# Fitting an antibody to the helical face of a UPF0147 protein

This site asks a binder to handle two kinds of chemistry at once. Acidic side chains, costly to bury without polar partners, share a mostly helical surface with a tryptophan, an arginine and several aliphatic residues. The target is a UPF0147 family protein from a Candidatus Woesearchaeota archaeon, and the binder is an antibody Fv. The structures and binding effects described here are model predictions, so experiments might show something different.

Target sequence: MQNTVNTVDTIVGMLSQIQEDFSVPKSIRDKIKSTISILADSGADATIKCDRSLQELDDIASDPAIPVYIRTQIWNILSILESDK

Starting antibody: VH: DVQLQESGPSLVKPSQTLSLTCSVTGDSIANGVWSWIRKFPGNRLEYMGFVLNEDFTAYNPSLKSRISITRDTSKNQYYLDLNSVTTEDTATYYCANRGAVYWGQGTLVTVSA VL: DIVLTQSPATLSVTPGNSVSLSCRASQSVSSLFHWYQQKSHESPRLLIKYVSTLMSGIPSRFSGSGSGTDFTLSINSVETEDFGMYFCQQRSVYFATFGGGTKLEIK

This is the structural model for those sequences.
């Protein structure tokens, strides 16, 4: 099994860059902040955090308001989460 | 509401290219990700692939390099091209968004000599 | 590749009775797992996304559960409009796999 700590840190870093990009609509940035909070919750089971994050990111990537370059970044994050399950 | 409609031939000969069009209304195809799904005789469904834009497509590995999914945003249409068809490609072809929430009505394509 | 095996292939039921449809994956899958209904002469319709979330407009008699390799669609008090095919689906970013389907028919 891959080292889950490094993977989560990597994903949180990628999501934080999206959250800090003010060309991204605020509604999308707020949803990204929620996903970061899920992944950073040290009290929750890792499988539960991954499942919730997968679902939220999948919904975000399907939002028609999302810019194309952000959609592909979120797909990269989803791919990392899918491979670390 | 988004609506999808398939069009194209209902009969294709083996070794030819199957070409289908999906016309989308109710939103611009530039705002979404668009896929093709087919249902074989016997009710098996197969996800064929999707197009995001001219630089980003994803295809079912079982279709290898036979498949091409493209779009034309000026016509609000996207397309399926499946090369070198055989009778095993006989199926009902559906266009759908990537998440498969919106589906077209489906079009039966028979591959027969 | 991930194989989804649905059972039973055909389920005969008298309206008013409850049923459960099974979908088993060849290996563990994530919660990006969905159920579709397809009635005769219609396109598939998404019933349940993410294992257990009912799509808008889907009656509450439908419910979904499961995780890992075992998933269930339940229909409480089947109505005549529920007859048709039901498919499970698992999805990743670039792929999706459907089960072989369960035909729900009147007994």

HC and LC mark the antibody's heavy and light chains, each numbered sequentially, and residues without either label belong to the target. At the start, the HC gathers around Arg71 and Trp75, while the LC faces Asp51, Gln55, Asp58, Asp59 and Glu82. Each trial is compared with the template, meaning the best design up to that point.

## Trial 1: HC R98Y/LC S92M

Q: What happens with HC R98Y in CDR-H3 and LC S92M in CDR-L3?

A: The pair is predicted to improve binding and becomes the template. HC Tyr98 rests against Trp75, as the arginine did, and LC Met92 lies along Glu82, which the serine only grazed. An aromatic neighbour may suit the indole, and methionine reaches farther than serine, but this trial cannot divide the credit.

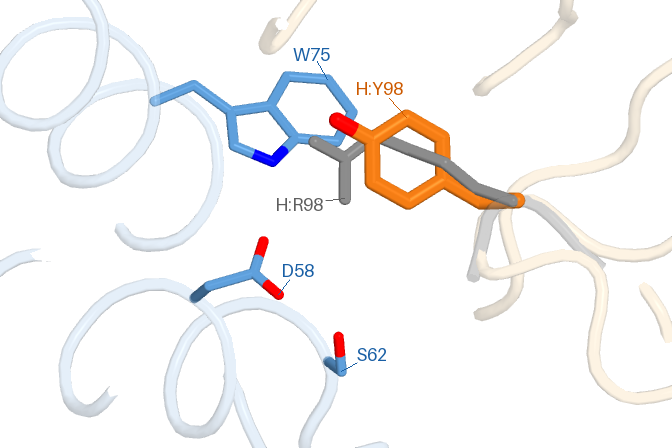
HC R98Y near target Asp58, Ser62 and Trp75, with the old side chain gray, the new one orange and target residues blue. These views use one predicted model apiece and draw its polar contacts as dashes; the description keeps to bonds found in a majority of the models.

## Trial 2: HC G99P/A100L

Q: How does CDR-H3 respond to HC G99P/A100L?

A: This variant is predicted to bind better, and both substitutions join the template. HC Pro99 meets Ser62, where glycine had no lasting contact, while HC Leu100, like the alanine before it, makes none. Proline may help by adding surface or stiffening the loop, though the leucine could also contribute indirectly.

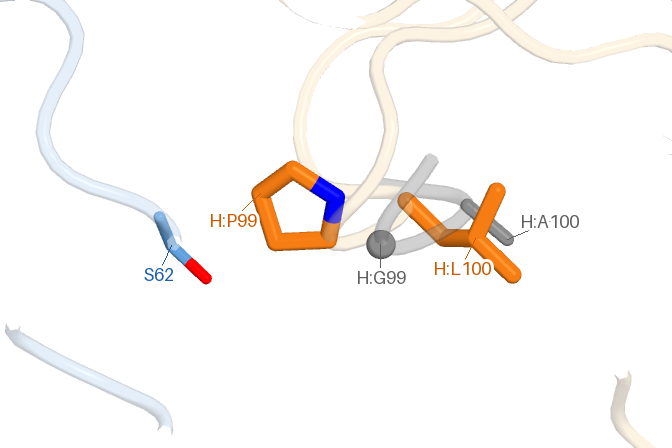
HC G99P/A100L with target Ser62.

## Trial 3: LC V93A

Q: What does LC V93A do in CDR-L3?

A: By the model, the antibody is far less likely to bind, so valine stays. LC Ala93 keeps the backbone hydrogen bond to Glu82 but loses the valine's contacts with Trp75 and Leu78. HC Leu52 also leaves Trp75. New hydrogen bonds from the HC to Arg71 and Asp58 do not compensate, which suggests that covering this hydrophobic patch matters.

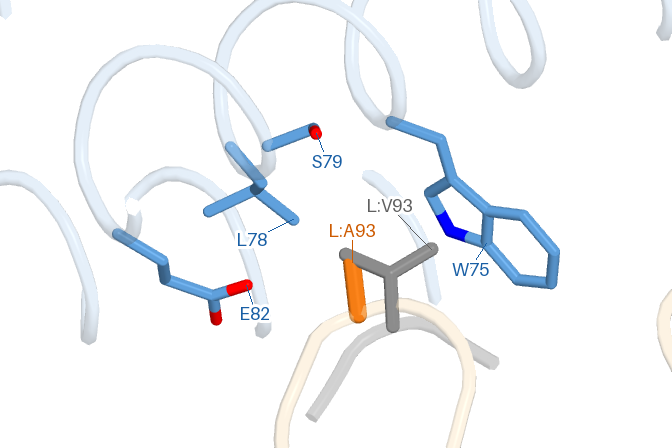
LC V93A beside target Trp75, Leu78, Ser79 and Glu82.

## Trial 4: LC Y50K

Q: How does LC Y50K fare in CDR-L2?

A: It is predicted to impair binding greatly and is dropped. LC Tyr50 lies across Gln55, Asp58 and Asp59 and hydrogen-bonds to both aspartates. Lysine forms salt bridges with those aspartates, but LC Lys49 loses its own bridge to Asp59, and LC Leu32 leaves Leu54. Charge pairing seems a poor substitute for the broad, rigid ring, perhaps partly because the adjacent lysines compete.

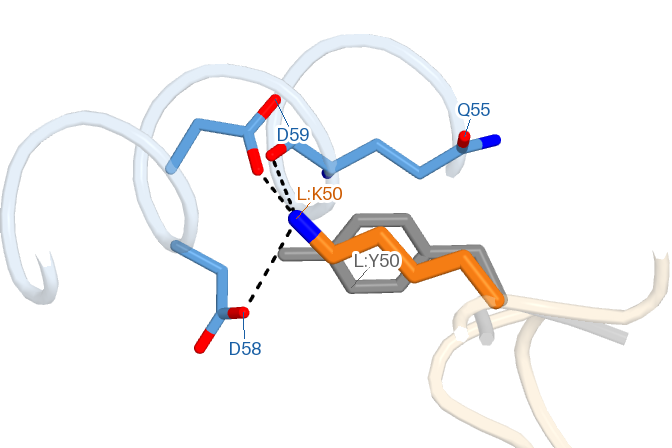
LC Y50K facing target Gln55, Asp58 and Asp59.

## Trial 5: HC F50V/LC S31D

Q: What follows from HC F50V in CDR-H2 together with LC S31D in CDR-L1?

A: The variant is predicted to bind far worse, and the template stands. The model cannot place it reliably, so only the old contacts offer clues. HC Phe50 sits against Trp75, and LC Ser31 touches Asp51 and hydrogen-bonds to Gln55. Valine offers less surface and aspartate would bring like charge near Asp51, so either could be responsible.

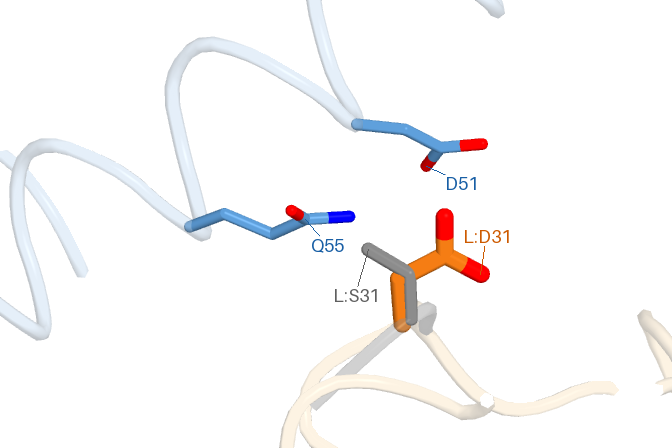
LC S31D with target Asp51 and Gln55.

## Trial 6: HC G32L/LC Y50D

Q: What is the effect of HC G32L in CDR-H1 combined with LC Y50D?

A: Binding is predicted to be much worse, and neither is kept. HC Leu32 reaches Pro64, whereas glycine only brushed Arg71. LC Asp50 still touches Gln55, but it gives up the tyrosine's hydrogen bonds and sets a negative charge beside Asp59. Repulsion and loss of the ring are plausible causes, although the leucine's share is unknown.

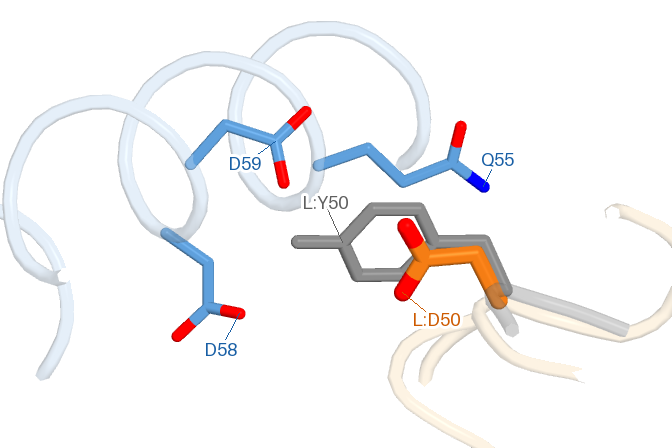
LC Y50D near target Gln55, Asp58 and Asp59.

## Trial 7: HC N31Q/LC S28Q

Q: What comes of HC N31Q in CDR-H1 and LC S28Q in CDR-L1?

A: Predicted binding is about the same, and the template is retained. HC Asn31 skims Pro64 and Arg71, and the glutamine skims only Arg71. LC Gln28 turns a faint contact with Lys85 into a backbone hydrogen bond. Such bonds at the rim may add little because water competes for them.

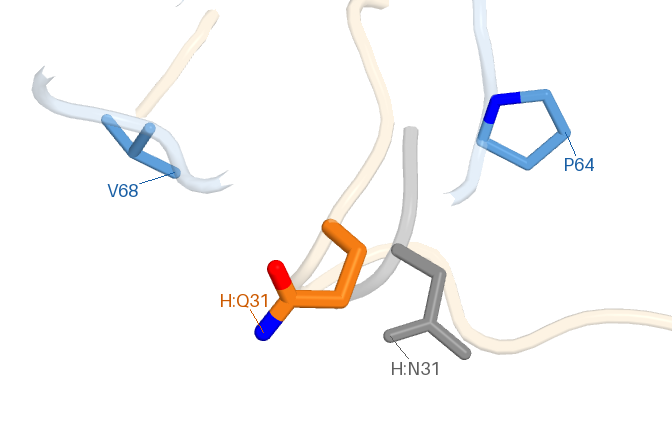
HC N31Q with target Pro64 and Val68.

## Trial 8: HC F56S/LC R91T

Q: How does the antibody fare with HC F56S in CDR-H2 and LC R91T in CDR-L3?

A: It is much less likely to bind, by the model, and both are discarded. No dependable arrangement of the complex emerges. In the template, HC Phe56 covers Thr72 and Trp75, and LC Arg91 forms a salt bridge with Asp58. Small neutral side chains can supply neither the aromatic cover nor the charge, but the two losses cannot be weighed separately.

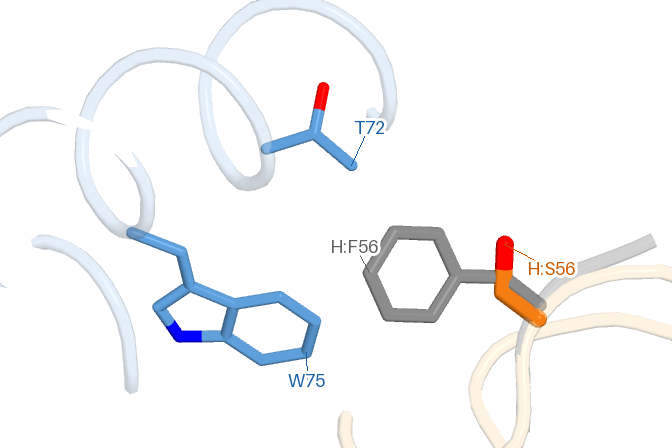
HC F56S near target Thr72 and Trp75, with the variant laid onto the earlier design's pose.

## Trial 9: HC P99W

Q: What does HC P99W do in CDR-H3?

A: It is predicted to improve binding and is carried into the template. Proline touched only Ser62, whereas HC Trp99 spreads over Ala61, Ser62, Arg71 and Trp75 and hydrogen-bonds to Asp58. Elsewhere, HC Asn31 gains a backbone hydrogen bond to Arg71 and HC Leu52 leaves Trp75. The indole appears well matched to this spot, offering a wide nonpolar face along with an NH for the carboxylate.

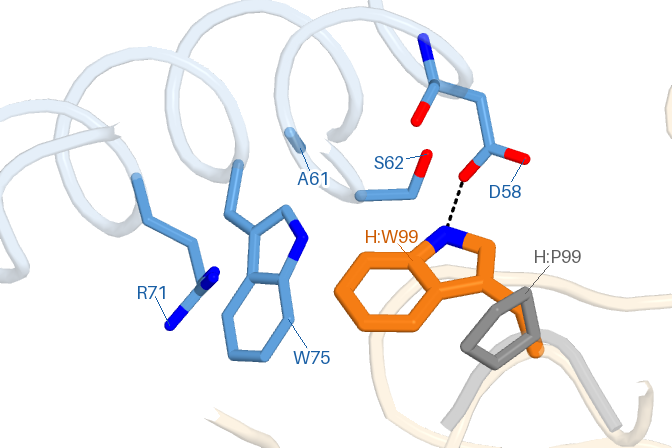
HC P99W among target Asp58, Ala61, Ser62, Arg71 and Trp75.

## Trial 10: HC W99P/LC M92S

Q: What happens when HC W99P/LC M92S restores earlier residues at both positions?

A: The design is predicted to bind worse, so the template keeps tryptophan and methionine. HC Pro99 reaches only Ser62, LC Ser92 hardly meets Glu82, and LC Ser31 loses a hydrogen bond to the Asp51 backbone. Given trial 9, removing the indole could account for the decline, leaving the role of LC Met92 open.

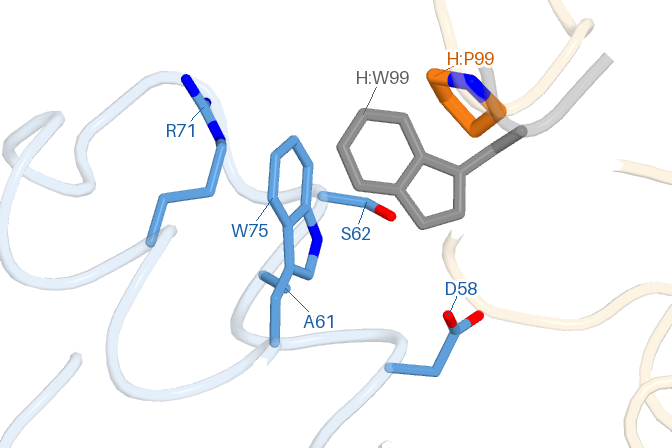
HC W99P with target Asp58, Ala61, Ser62, Arg71 and Trp75.

## Trial 11: HC N31F/LC S30R

Q: What is the result of HC N31F with LC S30R in CDR-L1?

A: Together they are predicted to impair binding, and neither is adopted. HC Phe31 preserves the backbone hydrogen bond to Arg71. LC Ser30 only grazed Leu54 and Lys85, while arginine leans on Leu54, forms a salt bridge with Asp51 and hydrogen-bonds to the Asp84 backbone. These contacts look favorable and do not explain the result.

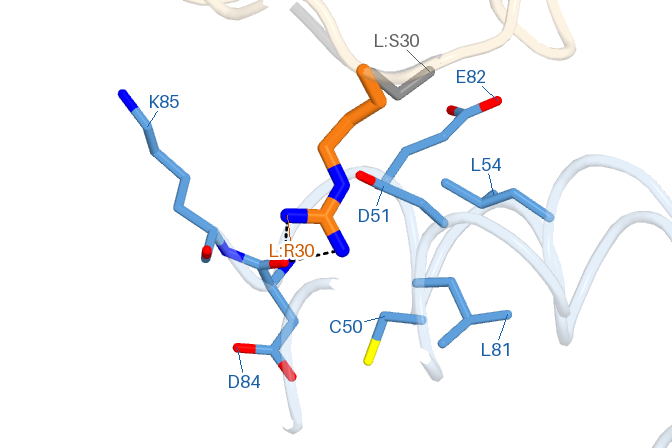
LC S30R with target Cys50, Asp51, Leu54, Leu81, Glu82, Asp84 and Lys85.

## Trial 12: HC L52F

Q: How does HC L52F play out in CDR-H2?

A: The model makes this variant less likely to bind, and leucine remains. Phenylalanine keeps the leucine's contact with Val68 and adds Arg71 and Trp75. However, HC Trp99 loses Arg71, and LC Tyr50 loses its hydrogen bond to Asp59. The larger ring may be disturbing neighbours that were already well placed.

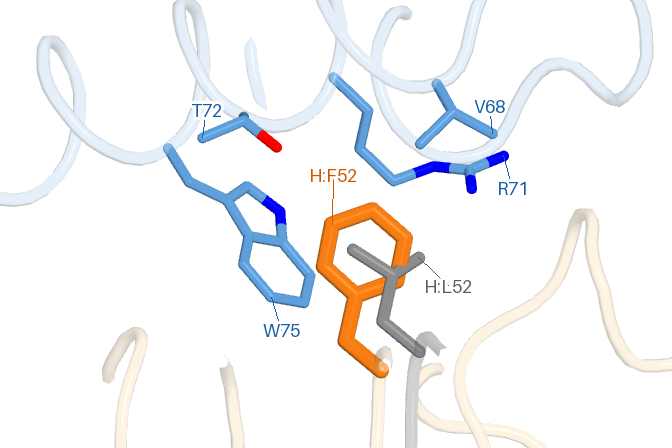
HC L52F beside target Val68, Arg71, Thr72 and Trp75.

## Trial 13: LC M92N

Q: What does LC M92N do in CDR-L3?

A: Predicted binding is essentially unchanged, and methionine stays in the template. The shorter, polar asparagine makes only a glancing contact with Glu82, so the methionine's closer fit seems to be worth little. This points toward HC Tyr98 as the source of the gain in trial 1, although that substitution is never tested alone.

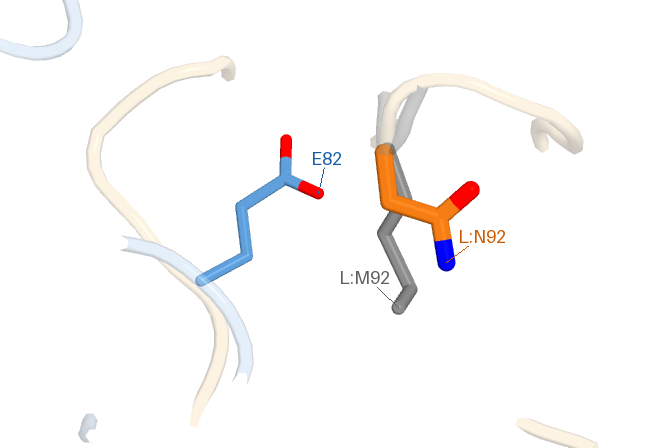
LC M92N next to target Glu82.

## Trial 14: LC Y50S

Q: What is the effect of LC Y50S?

A: The antibody is predicted to bind worse, and tyrosine is kept. LC Ser50 touches Gln55 but loses both the packing and the hydrogen bonds with Asp58 and Asp59. A hydroxyl alone appears insufficient without the ring that carries it out to the aspartates.

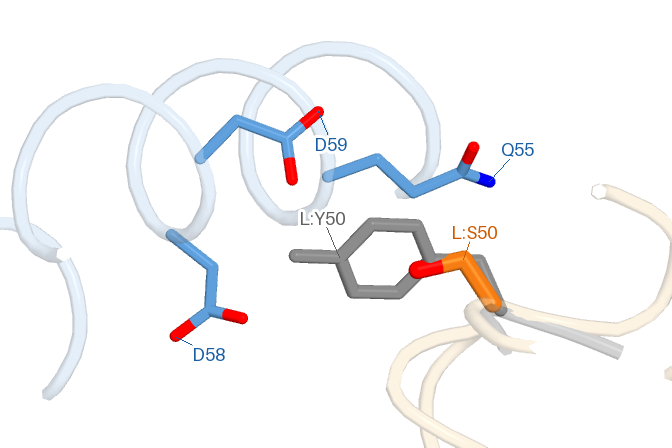
LC Y50S with target Gln55, Asp58 and Asp59.

## Trial 15: HC F50V/LC S31T

Q: How does HC F50V fare when paired with LC S31T?

A: The combination is predicted to impair binding and is set aside. LC Thr31 keeps the serine's hydrogen bonds to Gln55 and the Asp51 backbone but fits less snugly. HC Val50 scarcely reaches Trp75, HC Val33 and HC Trp99 lose Arg71, and HC Leu52 loses Val68, suggesting a loosened HC surface. The decline is smaller than in trial 5, which may reflect avoiding LC Asp31, though the template has also changed.

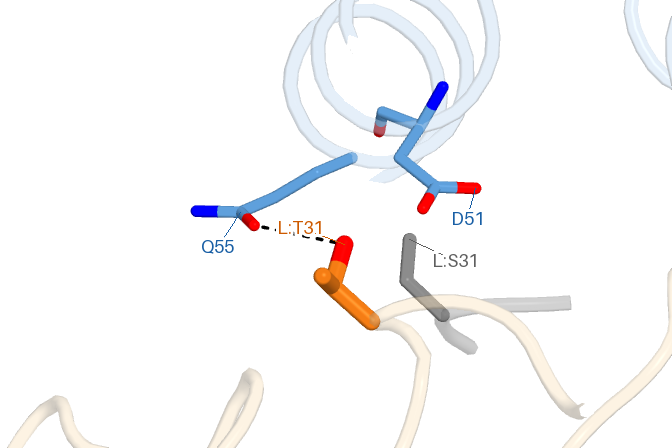
LC S31T beside target Asp51 and Gln55.

## Trial 16: LC Y50T/R91H

Q: What happens with LC Y50T/R91H?

A: By the model, binding becomes far less likely, so the template holds. The variant's position on the target is too uncertain to read contacts from. Both original residues engage Asp58. Threonine lacks the tyrosine's reach, and histidine is shorter than arginine and mostly uncharged, so the pair probably leaves that aspartate poorly partnered.

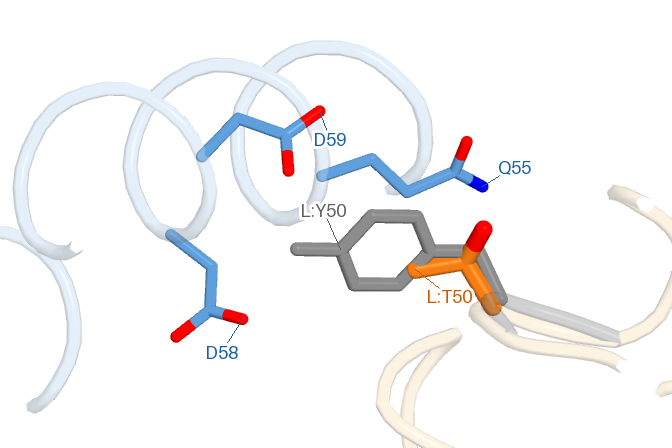
LC Y50T near target Gln55, Asp58 and Asp59, with the variant laid onto the earlier design's pose.

## Trial 17: HC G32W/LC Y50L

Q: What comes of HC G32W together with LC Y50L?

A: This design is predicted to bind much worse and is not kept. The model finds no trustworthy placement for it. Leucine's side chain cannot make the tyrosine's hydrogen bonds to Asp58 and Asp59, and tryptophan may not fit where HC Gly32 only brushed Arg71. Either or both could be the cause.

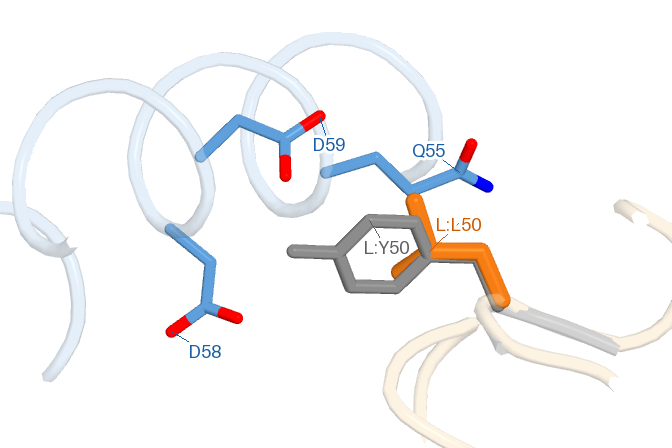
LC Y50L near target Gln55, Asp58 and Asp59, with the variant laid onto the earlier design's pose.

## The resulting design

The best design is the template from trial 9, carrying HC R98Y/G99W/A100L and LC S92M. It is predicted to bind far better than the starting antibody, and the model is confident in its interface.

Final antibody: VH: DVQLQESGPSLVKPSQTLSLTCSVTGDSIANGVWSWIRKFPGNRLEYMGFVLNEDFTAYNPSLKSRISITRDTSKNQYYLDLNSVTTEDTATYYCANYWLVYWGQGTLVTVSA VL: DIVLTQSPATLSVTPGNSVSLSCRASQSVSSLFHWYQQKSHESPRLLIKYVSTLMSGIPSRFSGSGSGTDFTLSINSVETEDFGMYFCQQRMVYFATFGGGTKLEIK

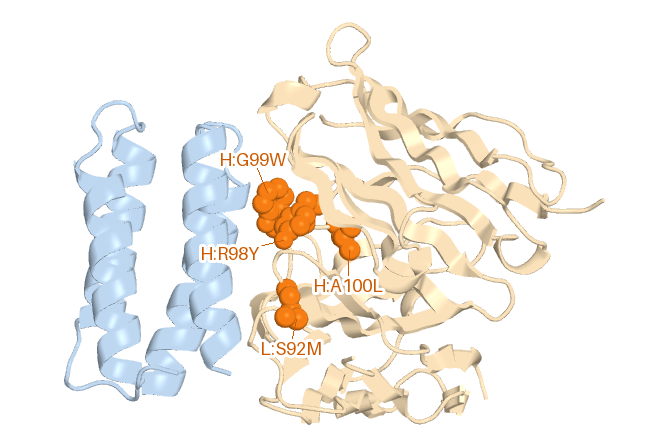
The whole final complex, with the target pale blue, the antibody pale orange and side chains that differ from the start as orange spheres.

## What this target wants

The predictions favor a hydrophobic, largely aromatic collar around Trp75, made of HC Val33, Phe50, Phe56, Tyr98 and Trp99 together with LC Val93. Single substitutions support a large indole at HC 99, valine over alanine at LC 93, and leucine over phenylalanine at HC 52, next to Val68. The evidence for HC Phe50, Phe56 and Tyr98 comes only from paired substitutions.

At Asp58 and Asp59, the predictions favor hydrogen-bond donors on aromatic rings, namely LC Tyr50 and HC Trp99, with LC Lys49 and Arg91 supplying salt bridges. Every variant that replaces LC Tyr50 is predicted to bind worse. A small, neutral serine at LC 31 appears to suit Asp51 and Gln55, while LC 92 accepts either methionine or asparagine.

The changes to avoid, by the model, are thinning the cover over Trp75 and Leu78, removing the partners of Asp58, and probably placing acids near Asp51 or Asp59. Extra salt bridges or bulk bring no assured gain in predicted binding, especially when they displace existing contacts.